Design review: an antibody Fv against a Dps family protein

The target, a Dps family protein from Peptoniphilus senegalensis: MKQIKIYLADLWAANIMLHNLHWNVVGFNFKGVHEYTEALYNELFEYSDEVAEYIRQRGEVAFGNIKEYSETTSFENLENKEISCNDAVIKILEIIKFLNNSAKEIADSSDDFLLSNIMEDQMTNYIKQIWFMESMLANTNK

The starting Fv: VH: EVQLQESGAELVRPGTSVKMSCKAAGYTFTFYEMGWVKQRPGHGLEWIGDIKIANGKTNYNEKFKGKATLTADTSSSTAYMQLSSLTSEDSALYYCARVKVYSGFSLDYWGQGTLVTVSA VL: DIVMTQSPASLSASVGETVTITCRASENIDKELTWYQQKQGKSPQLLVYNANRLAEGVPSRFSGSGSGTQFSLKINSLQPEDFGSYYCQHTDIPPYTFGTGTKLEIK

A model of the two together, with the target as the first chain:
Amino acid sequence: MKQIKIYLADLWAANIMLHNLHWNVVGFNFKGVHEYTEALYNELFEYSDEVAEYIRQRGEVAFGNIKEYSETTSFENLENKEISCNDAVIKILEIIKFLNNSAKEIADSSDDFLLSNIMEDQMTNYIKQIWFMESMLANTNK
Amino acid sequence: EVQLQESGAELVRPGTSVKMSCKAAGYTFTFYEMGWVKQRPGHGLEWIGDIKIANGKTNYNEKFKGKATLTADTSSSTAYMQLSSLTSEDSALYYCARVKVYSGFSLDYWGQGTLVTVSA
Amino acid sequence: DIVMTQSPASLSASVGETVTITCRASENIDKELTWYQQKQGKSPQLLVYNANRLAEGVPSRFSGSGSGTQFSLKINSLQPEDFGSYYCQHTDIPPYTFGTGTKLEIK
Repeated sequence: MKQIKIYLADLWAANIMLHNLHWNVVGFNFKGVHEYTEALYNELFEYSDEVAEYIRQRGEVAFGNIKEYSETTSFENLENKEISCNDAVIKILEIIKFLNNSAKEIADSSDDFLLSNIMEDQMTNYIKQIWFMESMLANTNK
Repeated sequence: EVQLQESGAELVRPGTSVKMSCKAAGYTFTFYEMGWVKQRPGHGLEWIGDIKIANGKTNYNEKFKGKATLTADTSSSTAYMQLSSLTSEDSALYYCARVKVYSGFSLDYWGQGTLVTVSA
Repeated sequence: DIVMTQSPASLSASVGETVTITCRASENIDKELTWYQQKQGKSPQLLVYNANRLAEGVPSRFSGSGSGTQFSLKINSLQPEDFGSYYCQHTDIPPYTFGTGTKLEIK
């Protein structure tokens, strides 16, 4: 249960980071990255609800306040500044890779099939998004 | 691949301080906590403390409060431990080790250790 | 502090044998127990976390079991590379204390 609470905090912190990037990206690929970050943070919002409701379904109180999230999350705050589309995608890729690994660890350490199924469903999307972002970044030095 | 490279052996005098480093590579440094462990023959392994790299928050074994100070430099991906007021009981091998994601306080990758020798 | 007691302190065995090392916690730690292997002159390496989960790259001949206060590490069909020292550690509440260690020697 401790691991799931960290993951919930990470989902909310990542959501805030994606909004920051959504608002502050600049560059030729703005529209694509702006819309992509929106799609991602909407998905992470749904995941946070699934995780919090799982905690409730197991008879525990779901925590949901900014202070606890900021103290619990693995992620650091992003600066409030303009960021290139390429640098934004690089940062998002780091976040999603970490979330994917986190979901894998929770699934691997759980004896509860419900939790494992939730994590594996989220991982399916994370793996797809990693492929998308790695493809977006391919040959960016040219 | 994850690598933790610790600084070289230290030969130091009682009453002084020493600061050792642990340079991380192969992963996003700021997403993980770093633990520190003391190993001395006849005393086994002892948890010293850990630092959450993202916010600098530390957690110390009470035995090492005032002895050890944990810090990190995110720009160089390097964690540090300073030992103060050294005595012969501080002579040991000191490891940095990364806390495994969502495994409690399990340490999945270890540095090679920094040997500290305190002698008069 | 939670005291972690390992037994045996040392153990001699031959390649191909099966051995079991035990770890006892002075308080209930649920499944918050970790096993490390330390070969002579090397850093410890993670073997098992959460009592029974193998770390990445660890051979399936290793297995962890137990919950509460009694835990075991079992090594089936010992290989030459398995000789060394083994430590348990609880990860429940600080301080995260280690067991006293078990030295596994070749017979």

The site is mostly helical, with a loop at target T73 to E76. Target F75, I95 and F98 offer a hydrophobic patch, while E76, E94, E105 and D108 supply negative charge. Residues are numbered sequentially along each chain, not by an antibody scheme. All structures and binding effects here are computed, not observed. Each round modifies the best design so far, called the reference.

Round 1. The substitution is A to S at heavy-chain position 54, in CDR-H2, where alanine grazes target S74, F75 and E76. The change is predicted to improve binding. Serine settles against E76, probably because a small polar group suits this exposed loop, although no new hydrogen bond appears. This design becomes the reference.

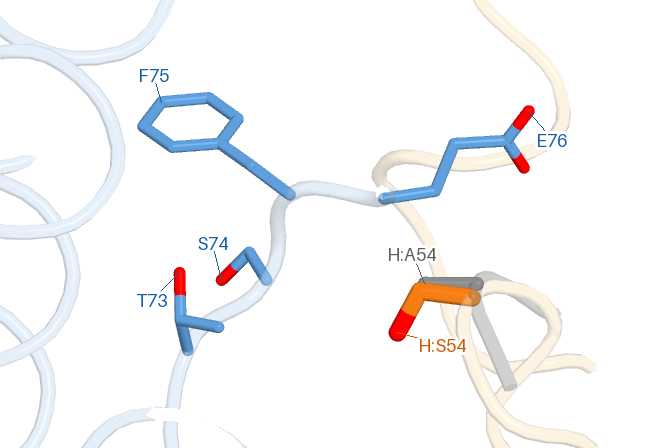
Heavy-chain A to S at position 54 beside target T73 to E76, with the old side chain gray, the new one orange and target residues blue. In every panel, a dashed line is a polar contact in that particular model; the text follows the consensus of the predictions, so the two can differ.

Round 2. Consider Y to T at heavy-chain position 102 with N to M at light-chain position 50. The CDR-H3 tyrosine lies against target Q3, I6, S102 and E105 and hydrogen-bonds to Q3 and D10; the asparagine only brushes target S109. Predicted affinity falls, and the reference stands. The variant has no reliable pose. Threonine may be too short to replace tyrosine's contacts, but the two effects cannot be separated.

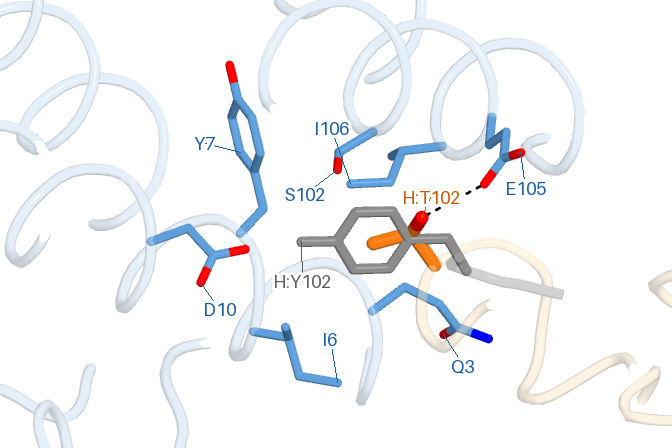
Heavy-chain Y to T at position 102, with target Q3, I6, D10, S102 and E105.

Round 3. The heavy chain takes T to V at position 28 and K to T at position 100. T28, in CDR-H1, is marginally in contact with target E94, and K100, in CDR-H3, forms a salt bridge with target E105. So modified, the Fv is expected to bind far worse, and both changes are dropped. Its placement is uncertain. Losing a positive charge opposite an acidic surface is a plausible cause, though valine may contribute.

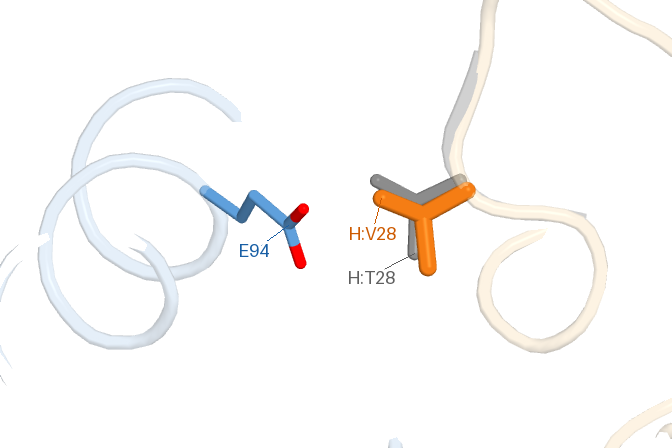
Heavy-chain T to V at position 28 near target E94, overlaid on the earlier pose.

Round 4. Under evaluation is G to S at heavy-chain position 104, a CDR-H3 residue with no consistent target contact. The result is a looser predicted binder, which is set aside. No dependable pose emerges, and contacts do not explain the loss. Glycine may permit a loop conformation that serine disfavors.

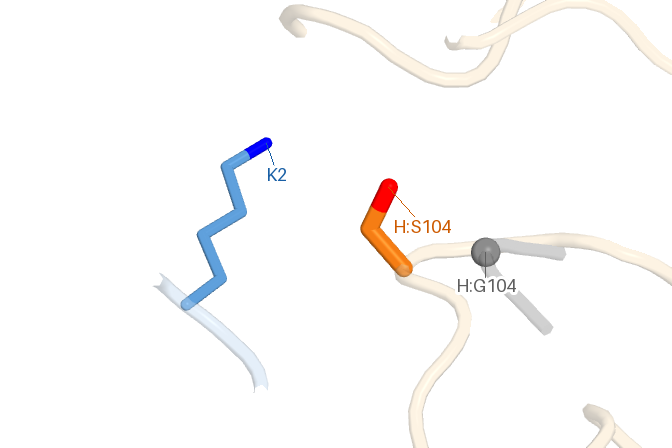
Heavy-chain G to S at position 104, near target K2.

Round 5. K to A at heavy-chain position 100 replaces the lysine paired with target E105. On its own, this makes predicted binding far worse, so lysine stays. The complex cannot be modelled with confidence. Alanine has neither lysine's charge nor its reach, and either could matter beside this acidic helix.

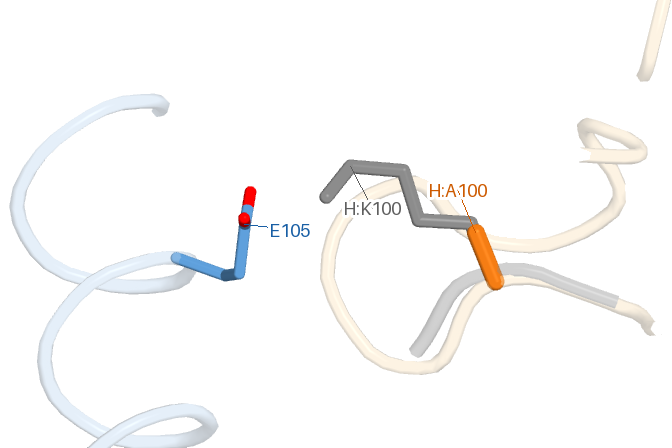
Heavy-chain K to A at position 100 with target E105, overlaid on the earlier pose.

Round 6. Next come T to R at heavy-chain position 28, at the fringe of target E94, and Y to H at light-chain position 49, a framework residue that hydrogen-bonds to target E105. Computed affinity drops sharply, and neither is kept. The pose is unresolved. The shorter histidine may miss E105, or arginine may fit poorly despite the nearby acids.

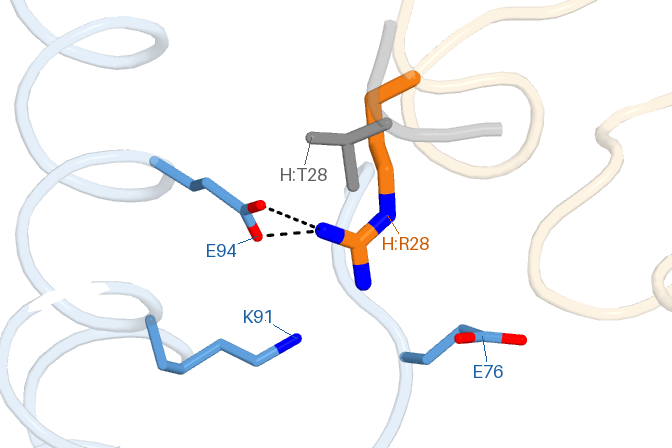
Heavy-chain T to R at position 28, with target E76, K91 and E94.

Round 7. K to G at heavy-chain position 100 removes the side chain that bridges to target E105. Given this change, the Fv is predicted to bind far worse, and the reference holds. Again there is no trustworthy pose. Threonine, alanine and glycine all accompany large losses here, suggesting that a long, positive side chain complements the target's charge or supports the shape of CDR-H3.

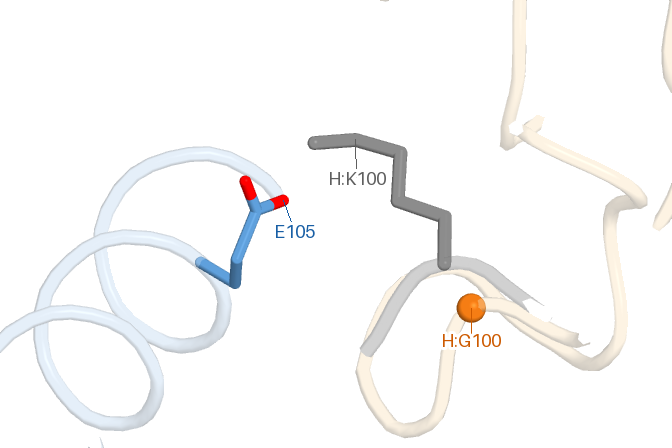
Heavy-chain K to G at position 100, with target E105.

Round 8. This round combines heavy-chain K to Q at position 52 and Y to R at position 102. K52, in CDR-H2, hydrogen-bonds to the backbone of target E71, T72 and T73, while Y102 spans target Q3, I6, D10, S102 and E105. The pair yields a much looser predicted binder and is discarded. No convincing pose is found. Neutral glutamine may hold backbone carbonyls less well than lysine, and arginine may not suit the tyrosine's site; neither is tested alone.

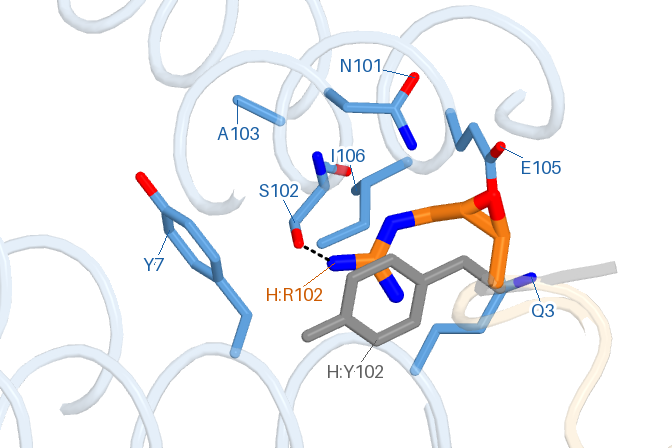
Heavy-chain Y to R at position 102, with target Q3, Y7, N101, S102 and E105.

Round 9. The substitution is S to D at heavy-chain position 54, where serine rests against target E76. It makes predicted binding far worse, so serine remains. The variant lacks a settled pose, but repulsion between aspartate and E76 is a likely reason. Alanine and serine are both small and uncharged.

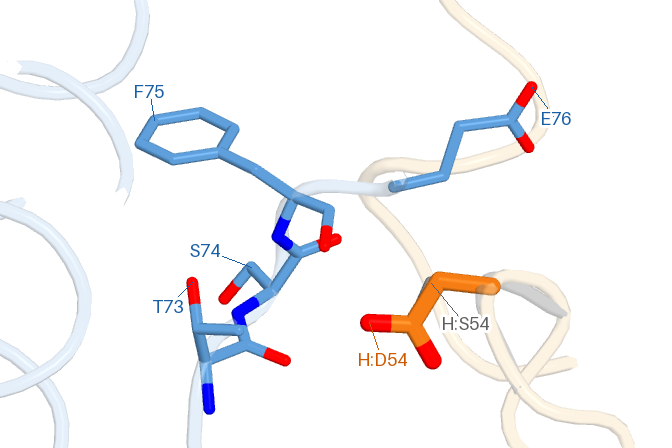
Heavy-chain S to D at position 54 beside target T73 to E76, overlaid on the earlier pose.

Round 10. Consider F to Y at heavy-chain position 31, whose CDR-H1 ring nestles among target F75, E94, I95 and F98. Modelled affinity is greatly lowered, and phenylalanine is retained. The new pose is unreliable. Only a hydroxyl is added, so this largely hydrophobic patch may lack room or a hydrogen-bond partner for it.

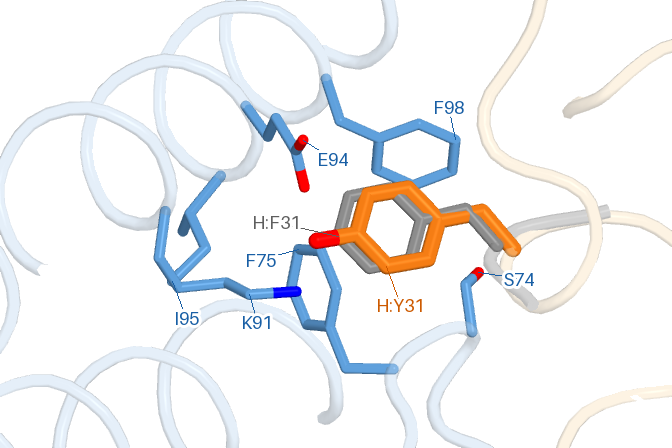
Heavy-chain F to Y at position 31, with target F75, E94, I95 and F98.

Round 11. T to I at heavy-chain position 28 alters the residue that skims target E94, this time alone. With it, the Fv is expected to bind worse, and the reference is unchanged. No pose is well supported, and so faint a contact explains little. Valine, arginine and isoleucine all lack threonine's hydroxyl, which may suit this polar rim, but only isoleucine is tested separately.

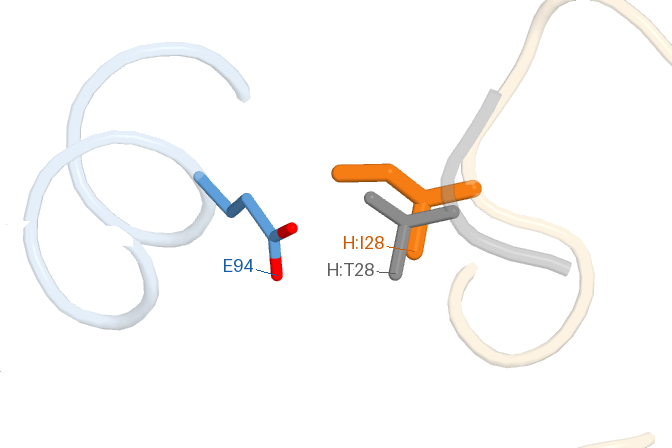
Heavy-chain T to I at position 28, near target E94.

Round 12. Under evaluation is Y to F at heavy-chain position 102, where the ring lies against target Q3, I6, S102 and E105 and the side chain hydrogen-bonds to D10. The result is a far looser predicted binder and is not kept. Its position on the target is uncertain. Phenylalanine keeps the bulk without the hydroxyl, suggesting that a wholly nonpolar side chain is poorly accommodated among these polar residues.

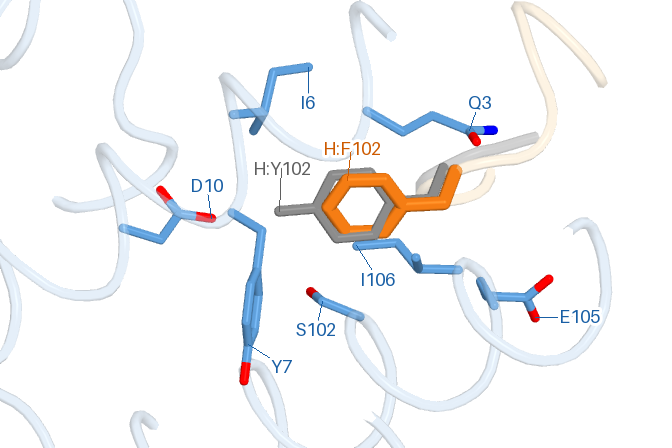
Heavy-chain Y to F at position 102, with target Q3, I6, Y7, D10, S102 and E105.

Round 13. T to Y at heavy-chain position 30 enlarges a CDR-H1 residue that sits against target E76. Predicted binding becomes far worse, so threonine stays. With no firm pose to inspect, crowding of the target loop is only a possible explanation.

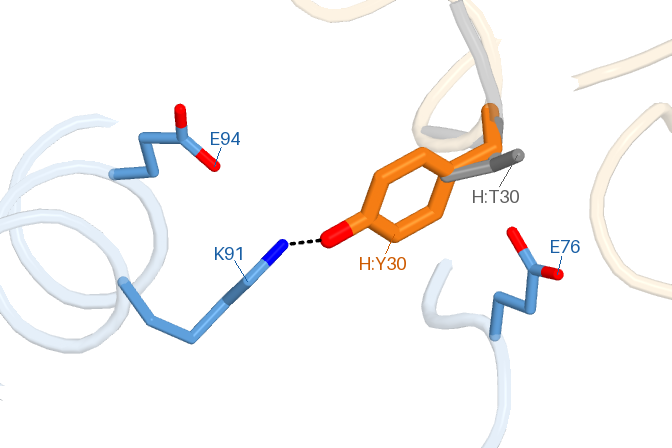
Heavy-chain T to Y at position 30, with target E76, K91 and E94.

Round 14. The substitution is Y to L at light-chain position 96, in CDR-L3, where tyrosine makes no sustained target contact. Predicted affinity rises greatly, and this design becomes the reference. Leucine makes no sustained contact either, but the heavy-chain contacts shift. V101 leaves target F98 for I6 and gains a backbone hydrogen bond to target Q3, while Y102 now meets F98. Heavy-chain K52 loses its bonds to target E71 and T73. This light-chain position typically lies against the heavy chain, so the smaller residue may let CDR-H3 seat differently.

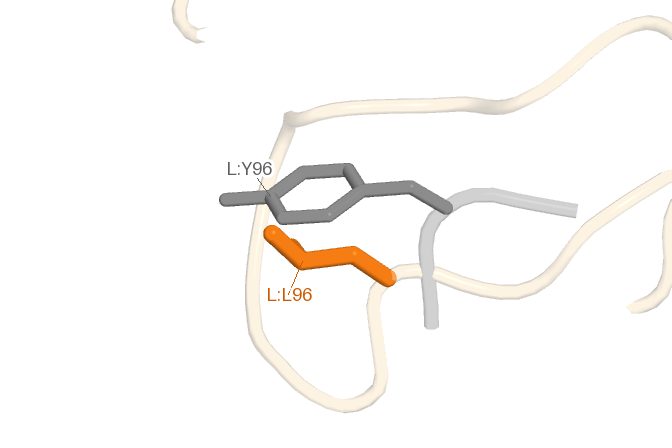
Light-chain Y to L at position 96, with no target residue close enough to draw.

Round 15. S to P at heavy-chain position 106 is paired with R to K at light-chain position 53. The serine has no regular target contact. The CDR-L2 arginine holds target D108 through packing, a salt bridge and a hydrogen bond to its backbone. With both changes the Fv is expected to bind worse, and neither is carried forward. Lysine keeps only the backbone bond, and proline stays off the target. Heavy-chain S54 and N55 gain bonds to the backbone of target T73 and E71, evidently without compensating. Arginine's broad charged group may suit D108 better, or proline may strain CDR-H3.

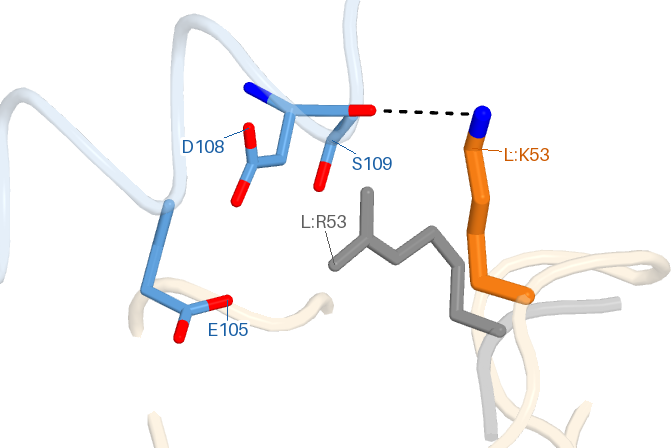
Light-chain R to K at position 53, with target E105, D108 and S109.

Round 16. Under evaluation are Y to Q at heavy-chain position 102 and P to L at light-chain position 94. The tyrosine now touches target Q3, I6, Y7, F98, S102, E105 and I106 and hydrogen-bonds to D10 and the Y7 backbone. The CDR-L3 proline makes no lasting contact. The result is a tighter predicted binder, which becomes the reference. Glutamine lies against target F98, N101 and S102, hydrogen-bonding to the backbone of the first and to the other two residues. Leucine stays clear of the target. Heavy-chain K52 recovers its bonds to target E71 and T73, and heavy-chain F31 reaches target E76. Light-chain R53 loses its bond to the target D108 backbone, and heavy-chain K100 loses its salt bridge to target E105, so that bridge is not indispensable. Glutamine's amide may offer alternative polar contacts in the rearranged interface, but neither substitution can be credited alone.

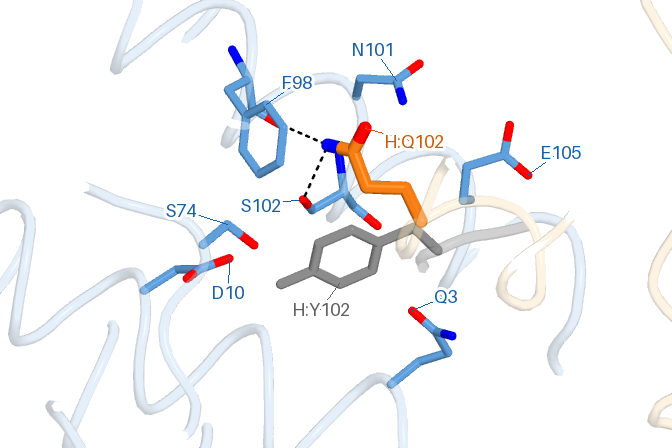
Heavy-chain Y to Q at position 102, with target Q3, D10, F98, N101, S102 and E105.

Round 17. The substitutions are F to V at heavy-chain position 105 and D to K at light-chain position 92. The CDR-H3 phenylalanine covers target K2 and I6, and the CDR-L3 aspartate's backbone hydrogen-bonds to K2. Together they make predicted binding worse, and the reference stands. Neither new residue holds a target contact. The backbone bond to target Q3 passes from heavy-chain V101 to Q102, and the heavy-chain K100 bridge and light-chain R53 backbone bond return without rescuing the design. Valine may be too small to cover I6, and lysine may repel target K2.

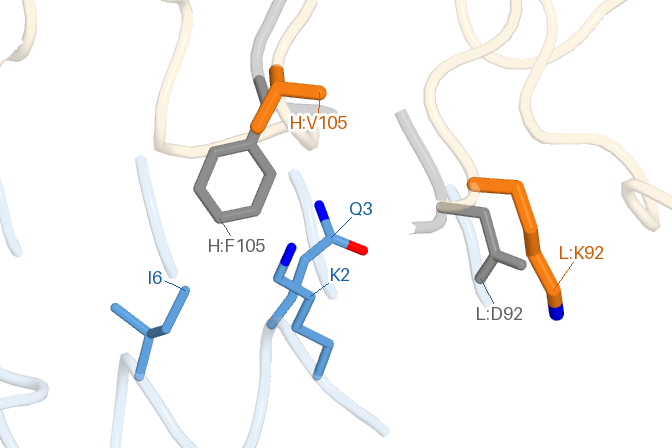
Heavy-chain F to V at position 105 and light-chain D to K at position 92, with target K2, Q3 and I6.

The best design is that of round 16. It carries heavy-chain A to S at position 54 and Y to Q at 102, with light-chain P to L at 94 and Y to L at 96. It is predicted to bind far better than the start, with moderate confidence in the modelled interface.

Its sequence: VH: EVQLQESGAELVRPGTSVKMSCKAAGYTFTFYEMGWVKQRPGHGLEWIGDIKISNGKTNYNEKFKGKATLTADTSSSTAYMQLSSLTSEDSALYYCARVKVQSGFSLDYWGQGTLVTVSA VL: DIVMTQSPASLSASVGETVTITCRASENIDKELTWYQQKQGKSPQLLVYNANRLAEGVPSRFSGSGSGTQFSLKINSLQPEDFGSYYCQHTDILPLTFGTGTKLEIK

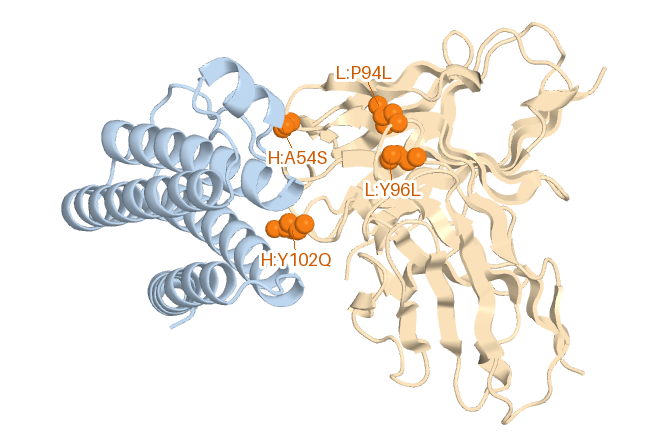
The final complex, with the target pale blue, the binder pale orange and side chains that differ from the start as orange spheres.

For this target, the predictions favor a hydrophobic core surrounded by polar contacts. On the heavy chain, F31 and Y32 cover the patch around target F98, while V101 and F105 cover target I6. K52 binds the backbone of target E71 to T73, and small, neutral, hydroxyl-bearing residues at heavy-chain 28, 30 and 54 meet target E94 and E76. Heavy-chain 102 appears to need a side chain that can reach a hydrogen-bond partner: tyrosine, or glutamine in the final light-chain context. Heavy-chain K100 and G104 are worth retaining, though neither holds a final contact.

On the light chain, Y49 and R53 engage the acidic patch at target E105 and D108, while E32 and the backbones of T91 and D92 hold target K2. Leucine is favored over tyrosine at light-chain 96, apparently through an indirect effect. The predictions argue against a negative charge or added bulk beside target E76, a hydroxyl on heavy-chain F31, a bare phenyl ring at heavy-chain 102 and short neutral residues at heavy-chain 100. Less certainly, they disfavor shrinking heavy-chain F105 or placing a positive charge next to target K2.